Mutating a nanobody against HypA

The target was the bacterial hydrogenase maturation factor HypA: MHEVHIVRELVSKIDREAAAQGARRVTRVHLKFNPLTSHDGEHVQFCFDIVKGESRLLKEAALALTEIPPLVRCRKCGHEFKAHELPDICPQCDSVDLQPVHSTDMTVEGFDIEQ

The starting nanobody, numbered sequentially along its chain, was: QVQLVESGGGLVQAGGSLRLSCAVSGRTSSINLMGWFRQAPGKEREFVATISRLGLFPLYADSVKGRFTISRDTAKNMVFLQMNSLKIEDTALYYCAVAAGRRYRLFDQQATMSYWGQGTQVTVSS

Modelled complex:
């Protein structure tokens, strides 16, 4: 539910920017996301496929998703590191008690247009 | 057939601020991405910030997030970089660059750029 609103806002912004660039259509959207937040790639893909139909320019666009290794902090020793897979352990003290640092969820890295 | 002229560089104390400007002239109607890059002595040129044509998609290198702000003035064909809380490691030659074409990509931002300025020096002292 919340992902639909985020994706709708992104699609609207891309539509406006692409229109200003003289695009006849958007062919691909490049999006980075944080897999440790409440979003997963399959759900983001599903939301995008539904929402893109609301945009004349994006209705046939493909989505390219890239995971960002999220920053986590060990609650036991305080060490901060990038988690590359789940479950992960603190490289300093081997604790599994990890806390995400900042939940930046999704970033538009770009889009391809056809003029 | 696009020319870029940077200005606003100089010497500033750590913690200070500078605003870089880039005047873009020539055939600008196809310019869809504008940005700033920097090269410190002995290092490769690195991405600092980019902004899309309408300004809806600014992007920043992790090292400058929260301190630098990219913006543009469409009426004057200008791109700006506001640099606050400057650090000694921000010392570099700063280049303005723009991209023309049908692709808007962020990963290979340096390779995407079609036109480059000659650079303006920023020196941050302790």
């Amino acid at each position: 539910m919340h992902e639909v609103h985020i994706v709708r806002e992104l699609v609207s912004k891309i539509d406006r920017e692409a229109a200003a660039q003289g695009a006849r259509r958007v062919t691909r959207v490049h999006l980075k996301f944080n897999p440790l937040t409440s979003h997963d790639g399959e759900h983001v893909q599903f939301c995008f496929d539904i929402v893109k139909g609301e945009s004349r320019l994006l209705k046939e666009a493909a989505l390219a998703l890239t995971e960002i290794p999220p920053l986590v902090r060990c609650r036991k020793c305080g060490h901060e590191f990038k988690a590359h897979e789940l479950p992960d352990i603190c490289p300093q003290c081997d604790s599994v008690d990890l806390q995400p640092v900042h939940s930046t969820d999704m970033t538009v890295e770009g889009f391809d247009i056809e003029q | 057939q696009v020319q870029l002229v940077e200005s606003g560089g100089g010497l500033v104390q750590a913690g200070g601020s500078l605003r870089l400007s880039c005047a873009v002239s020539g055939r600008t109607s196809s310019i869809n991405l504008m940005g700033w890059f920097r090269q410190a002595p002995g290092k490769e040129r690195e991405f600092v910030a980019t902004i899309s044509r309408l300004g809806l998609f600014p992007l920043y290198a992790d090292s400058v997030k929260g301190r630098f702000t990219i913006s543009r003035d469409t009426a004057k064909n200008m791109v700006f970089l506001q640099m606050n809380s400057l650090k000694i490691e921000d010392t570099a030659l700063y280049y303005c660059a723009v991209a023309a074409g049908r692709r808007y990509r962020l990963f290979d931002q340096q390779a995407t750029m079609s036109y480059w300025g000659q650079g303006t020096q920023v020196t941050v002292s302790s």

All structures and binding outcomes described here came from computer prediction, not measurement.

The first variant was Arg105Lys, in the binder's CDR3 loop, where the arginine formed a salt bridge with the target's Asp112. When it was modeled, the complex was about as stable as before. The lysine only grazed Asp112, and the binder's Leu106 lost a backbone hydrogen bond to Glu109, while its Arg53 and Tyr104 gained packing against Ala20 and Ile113. These changes may have balanced out, and the starting design stayed.

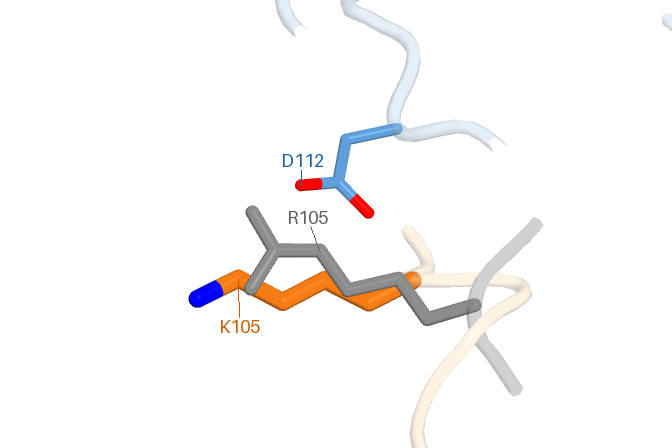
Arg105Lys near Asp112, with the old binder laid onto the new pose, the old side chain gray, the new one orange and target residues blue. Throughout, dashed lines are the polar contacts of just the one model drawn; the description keeps to bonds found in a majority of the models.

Phe107Ser replaced a CDR3 ring that rested against the target's Glu109. With it applied, binding was presumably maintained. Serine hardly reached Glu109, and the binder's Lys65 picked up a contact with the target's His102. The ring seemed dispensable, but the mutation was not kept.

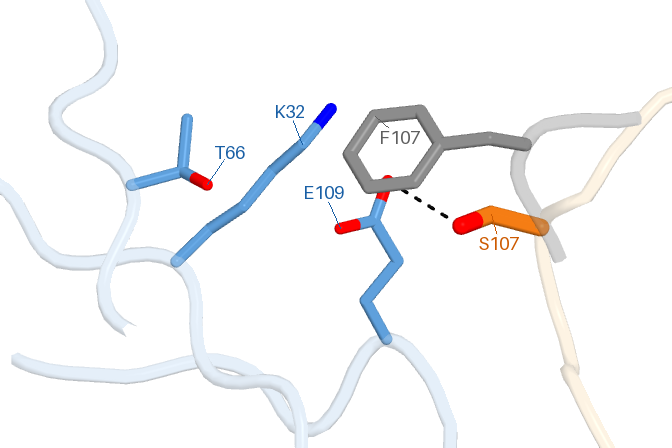
Phe107Ser with the target's Lys32, Thr66 and Glu109.

Phe57His changed a CDR2 residue that packed against the target's helix at Lys13, Ile14 and Glu17 and its strand at Val108 and Phe111. Predicted affinity fell far below that of the starting design. No reliable bound structure emerged, probably because the smaller, polar histidine suited this largely hydrophobic patch poorly.

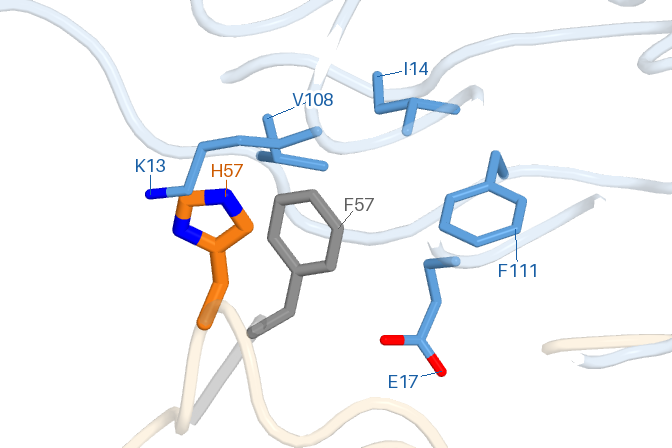
Phe57His laid onto the earlier pose, among the target's Lys13, Ile14, Glu17, Val108 and Phe111.

Arg53Lys+Arg103Val altered both loops. Arg53 had packed against the target's Gln21 and hydrogen-bonded to Glu17 through its backbone, while Arg103 had a salt bridge with Asp112. Predicted binding was better, making this the best design so far. Lys53 kept the backbone bond and leaned on Ala20, Val103 brushed Gln21 and Ile113, and the binder's Leu54 gained contact with Arg16. A closer fit of CDR2 to the helix may have helped, though neither mutation could be credited separately.

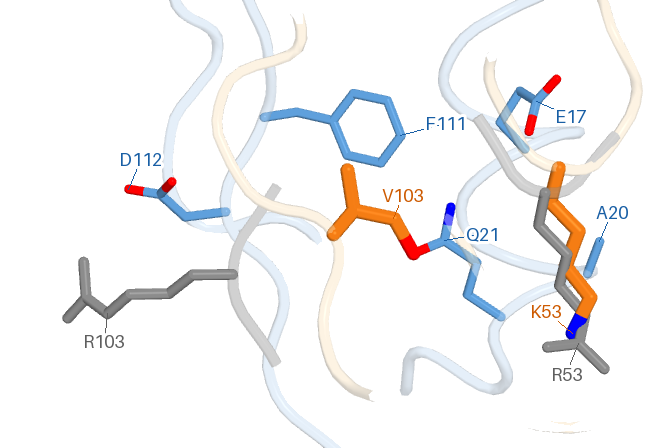
Arg53Lys+Arg103Val with the target's Glu17, Ala20, Gln21, Phe111 and Asp112.

Asn32Gly+Leu56Ala+Arg105Lys came next. Asn32, in CDR1, lay against the target's Gln21, Leu56 covered Lys13 and Arg16, and Arg105 now only skimmed Glu109. All told, the variant was predicted to bind far more weakly. It could not be placed on the target with confidence. Since Arg105Lys had been tolerated earlier, trimming the side chains that met the helix was the likelier cause.

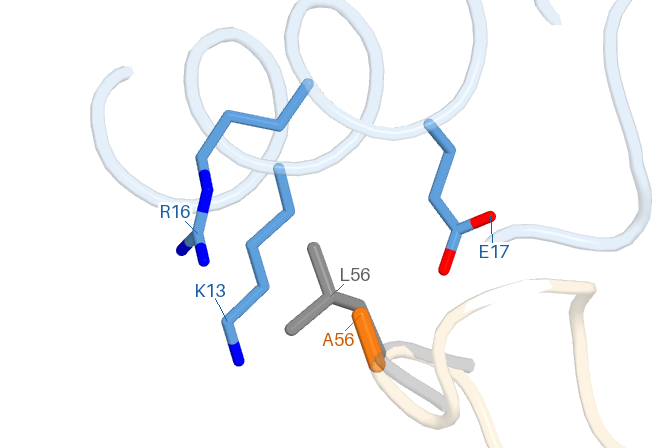
Leu56Ala laid onto the earlier pose, beside the target's Lys13, Arg16 and Glu17.

Arg105Tyr+Phe107His replaced two CDR3 residues that each lightly touched the target's Glu109. Placed in the best design so far, the pair left predicted binding where it was and was not adopted. Neither new ring held a lasting contact, suggesting that the old side chains had contributed little.

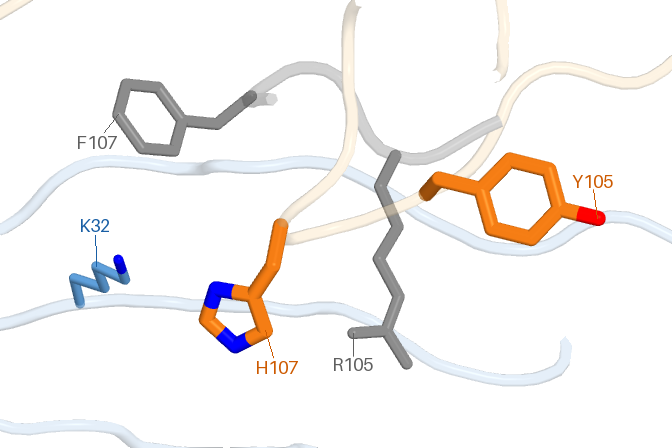
Arg105Tyr+Phe107His near the target's Lys32, with the old binder laid onto the new pose.

Tyr104Arg exchanged a CDR3 ring that by now only grazed the target's Gly110 and Phe111. The modeled complex was essentially unaffected. Arginine brushed Phe111 and Asp112 without forming a salt bridge, so it apparently traded one marginal contact for another. Tyrosine stayed.

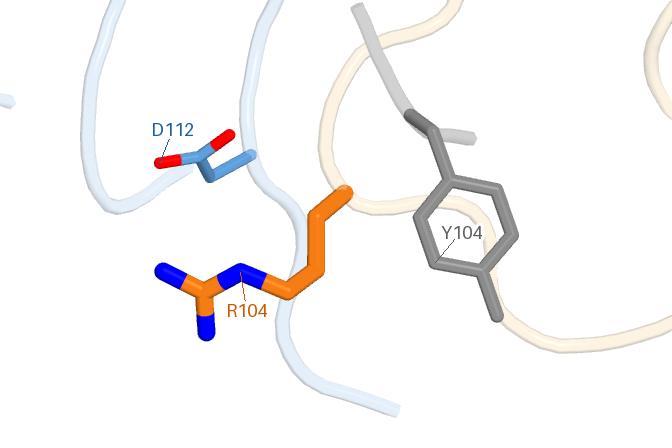
Tyr104Arg beside the target's Asp112.

Leu54Lys+Leu56Tyr changed both CDR2 leucines. Leu54 packed against the target's Arg16, Glu17 and Ala20 and made a backbone hydrogen bond to Glu17, while Leu56 lay over Lys13 and Arg16. With these mutations, expected binding was sharply reduced. There was no dependable pose to inspect. Lysine may have been repelled by Arg16, or tyrosine may have been too bulky to lie along the helix.

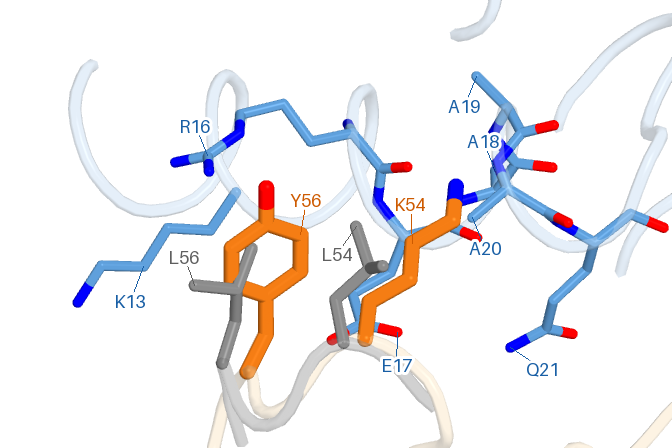
Leu54Lys+Leu56Tyr laid onto the earlier pose, along the target's Lys13 and Arg16 through Gln21.

Ser52Thr added a methyl group to a CDR2 residue that touched and hydrogen-bonded to the target's Glu17. Predicted affinity showed no real departure from the best design so far, which was retained. Threonine made the same contacts, presumably because it also offers a hydroxyl on a short side chain.

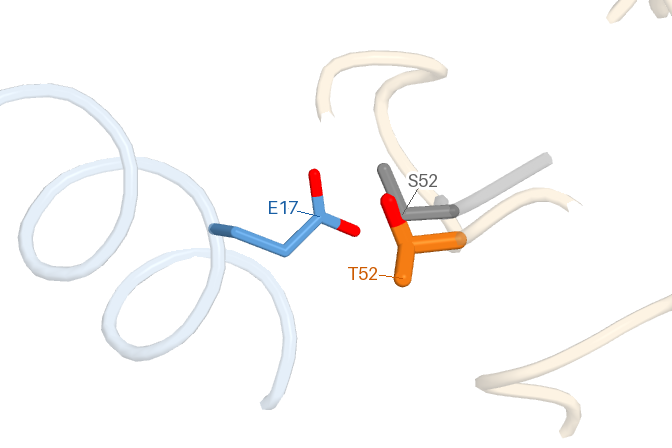
Ser52Thr next to the target's Glu17.

Leu54Asn+Phe57Trp altered the leucine on the target's Arg16, Glu17 and Ala20, along with the phenylalanine spanning its helix and strand. Modeled binding was far worse than that of the best design so far. No convincing complex formed. Asparagine would give up nonpolar packing and tryptophan might crowd the patch around Ile14 and Val108, and either could have been responsible.

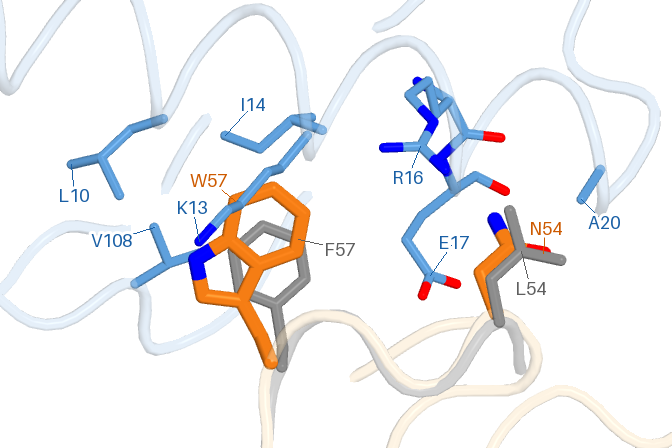
Leu54Asn+Phe57Trp laid onto the earlier pose, with target residues including Ile14, Arg16, Glu17, Ala20 and Val108.

Ser52Gly+Arg102Asn+Arg105Gly replaced the serine bonded to the target's Glu17, a CDR3 arginine packed against Ile113, and the arginine skimming Glu109. Taken together, the mutations were predicted to weaken binding greatly. The binding position became uncertain. Losing the hydroxyl at position 52 was a plausible cause, as was the flexibility that glycines bring to loops.

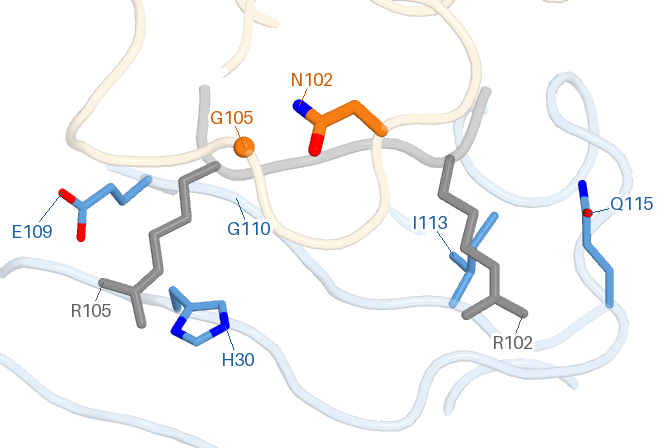
Arg102Asn+Arg105Gly laid onto the earlier pose, with the target's His30, Glu109, Gly110, Ile113 and Gln115.

Arg102Asn was then tried alone, again replacing the arginine on the target's Ile113. It left computed binding about level and was not carried forward. Asparagine packed against Ile113 and Gln115, with a backbone-to-backbone hydrogen bond to the former and another hydrogen bond to the latter. Extra bonds at an exposed edge may gain little over bonds to water. The result also pointed toward the glycines as the trouble in the preceding variant.

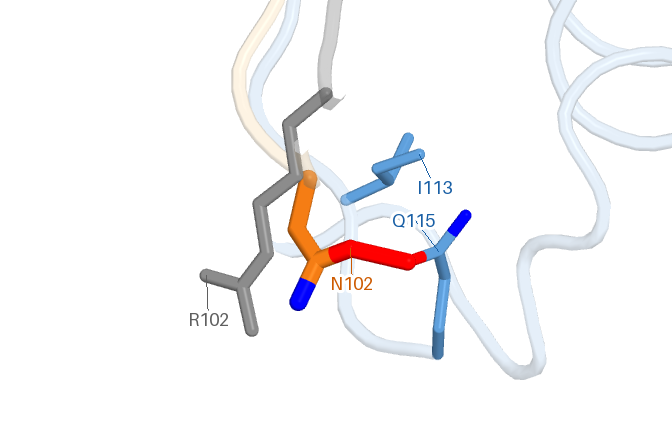
Arg102Asn with the target's Ile113 and Gln115.

Asp108Ser changed a binder CDR3 residue that had no persistent contact with the target. When it was modeled, the complex was stabilized, and this became the best design so far. Serine made no lasting contact either, so the contacts did not explain the gain. Removing a negative charge from a loop facing the target's acidic Glu109 and Asp112 might have helped, as might a change in loop shape.

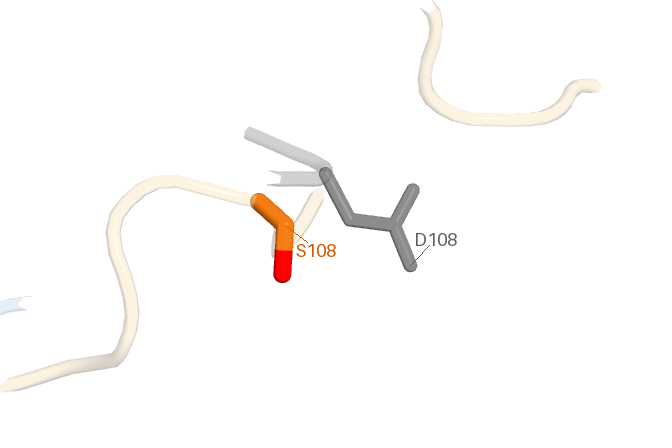
Asp108Ser, with no target residue close enough to be drawn.

Phe57Pro returned to the binder's ring lying against Lys13, Ile14, Glu17, Val108 and Phe111. With proline there, expected binding dropped steeply. No trustworthy pose was found. Although nonpolar, proline was probably too short to span helix and strand, and its constrained backbone may have distorted CDR2.

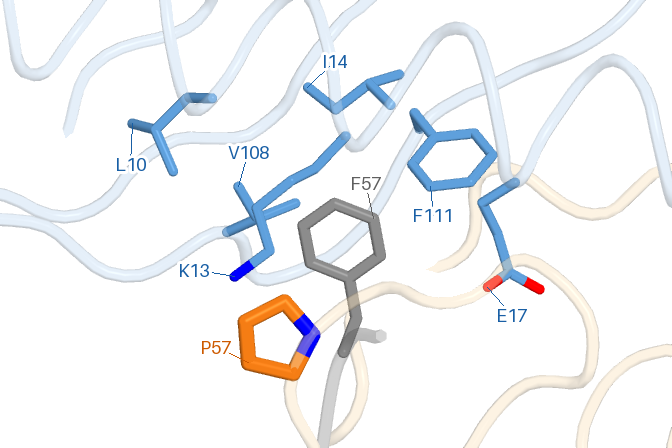
Phe57Pro laid onto the earlier pose, among the target's Leu10, Lys13, Ile14, Glu17, Val108 and Phe111.

Val103Arg restored the binder's original residue where valine was lightly touching the target's Phe111, Asp112 and Ile113. Predicted affinity was on par with the best design so far, so valine remained. Arginine only brushed Ile113 and did not recover its salt bridge. This hinted that Arg53Lys had mattered more in the earlier pair, though the design had changed since then.

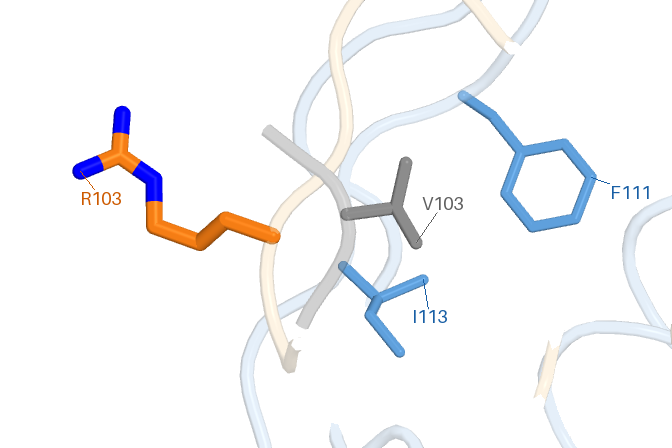
Val103Arg beside the target's Phe111 and Ile113.

Ser52Thr+Phe57Leu+Tyr104Arg changed the serine bonded to the target's Glu17, the ring on the hydrophobic patch, and a tyrosine now just grazing Asp112. Predicted binding was better than that of the best design so far, and all three were kept. Thr52 preserved the hydrogen bond, Leu57 reached the same target residues as phenylalanine, and Arg104 barely met Asp112, while the binder's Arg102 lost a contact with Gln115. Leucine may have fitted the patch more comfortably, since the other two mutations had each been neutral earlier. It was never tried alone, however, so the gain belonged to the combination.

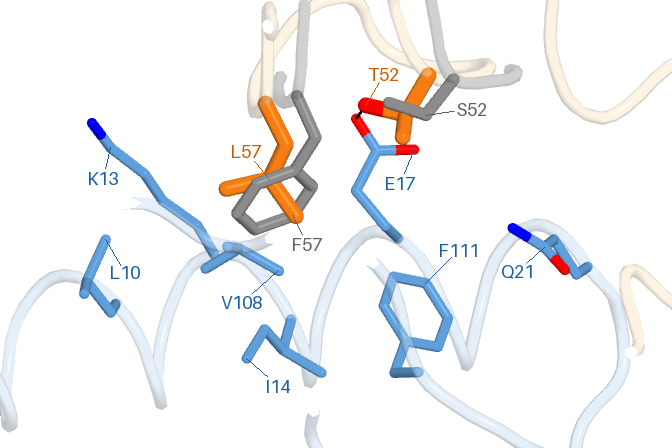
Ser52Thr+Phe57Leu with target residues including Lys13, Ile14, Glu17, Val108 and Phe111.

That variant was the best overall, carrying Ser52Thr+Arg53Lys+Phe57Leu+Arg103Val+Tyr104Arg+Asp108Ser. It had a confidently modeled interface and was predicted to bind far better than the starting nanobody.

Its sequence was: QVQLVESGGGLVQAGGSLRLSCAVSGRTSSINLMGWFRQAPGKEREFVATITKLGLLPLYADSVKGRFTISRDTAKNMVFLQMNSLKIEDTALYYCAVAAGRVRRLFSQQATMSYWGQGTQVTVSS

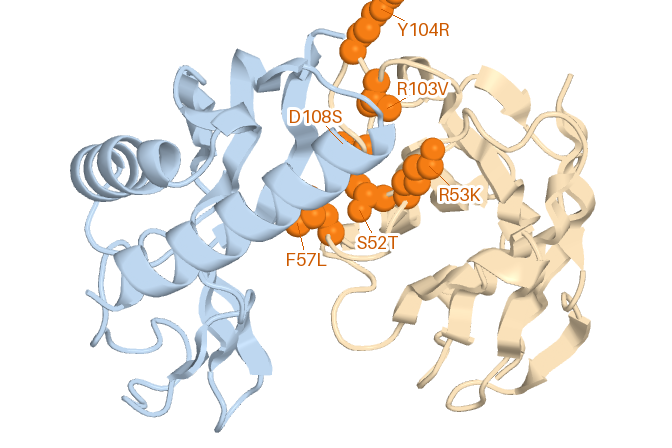
The whole final complex, with the target pale blue, the binder pale orange and side chains that differ from the start as orange spheres.

Against HypA, the predictions favored a binder anchored by CDR2 on the target's helix. Glu17 was central, hydrogen-bonding with a small hydroxyl side chain at binder position 52 and with the backbone of positions 53 through 56. Lysine at 53 lay against Ala20, leucines at 54 and 56 covered the stretch from Lys13 to Ala20, and Asn32 met Gln21. Position 57 favored a medium to large hydrophobic side chain, leucine or phenylalanine, reaching Ile14, Val108 and Phe111.

CDR3 lay along the target's strand, with Arg102 on Ile113, Leu106 on His30 and Glu109, and Phe107 packed against Glu109 through Phe111 and bonded backbone to backbone with Glu109. Side chains at binder positions 102 through 105 and 107 were fairly interchangeable, salt bridges to Asp112 appeared unnecessary, and serine was preferred to aspartate at 108. The predictions argued most clearly against histidine or proline at 57. They also disfavored replacing the leucines at 54 and 56, tryptophan at 57, and glycine at 32, 52 or 105, although those mutations were only seen in combinations.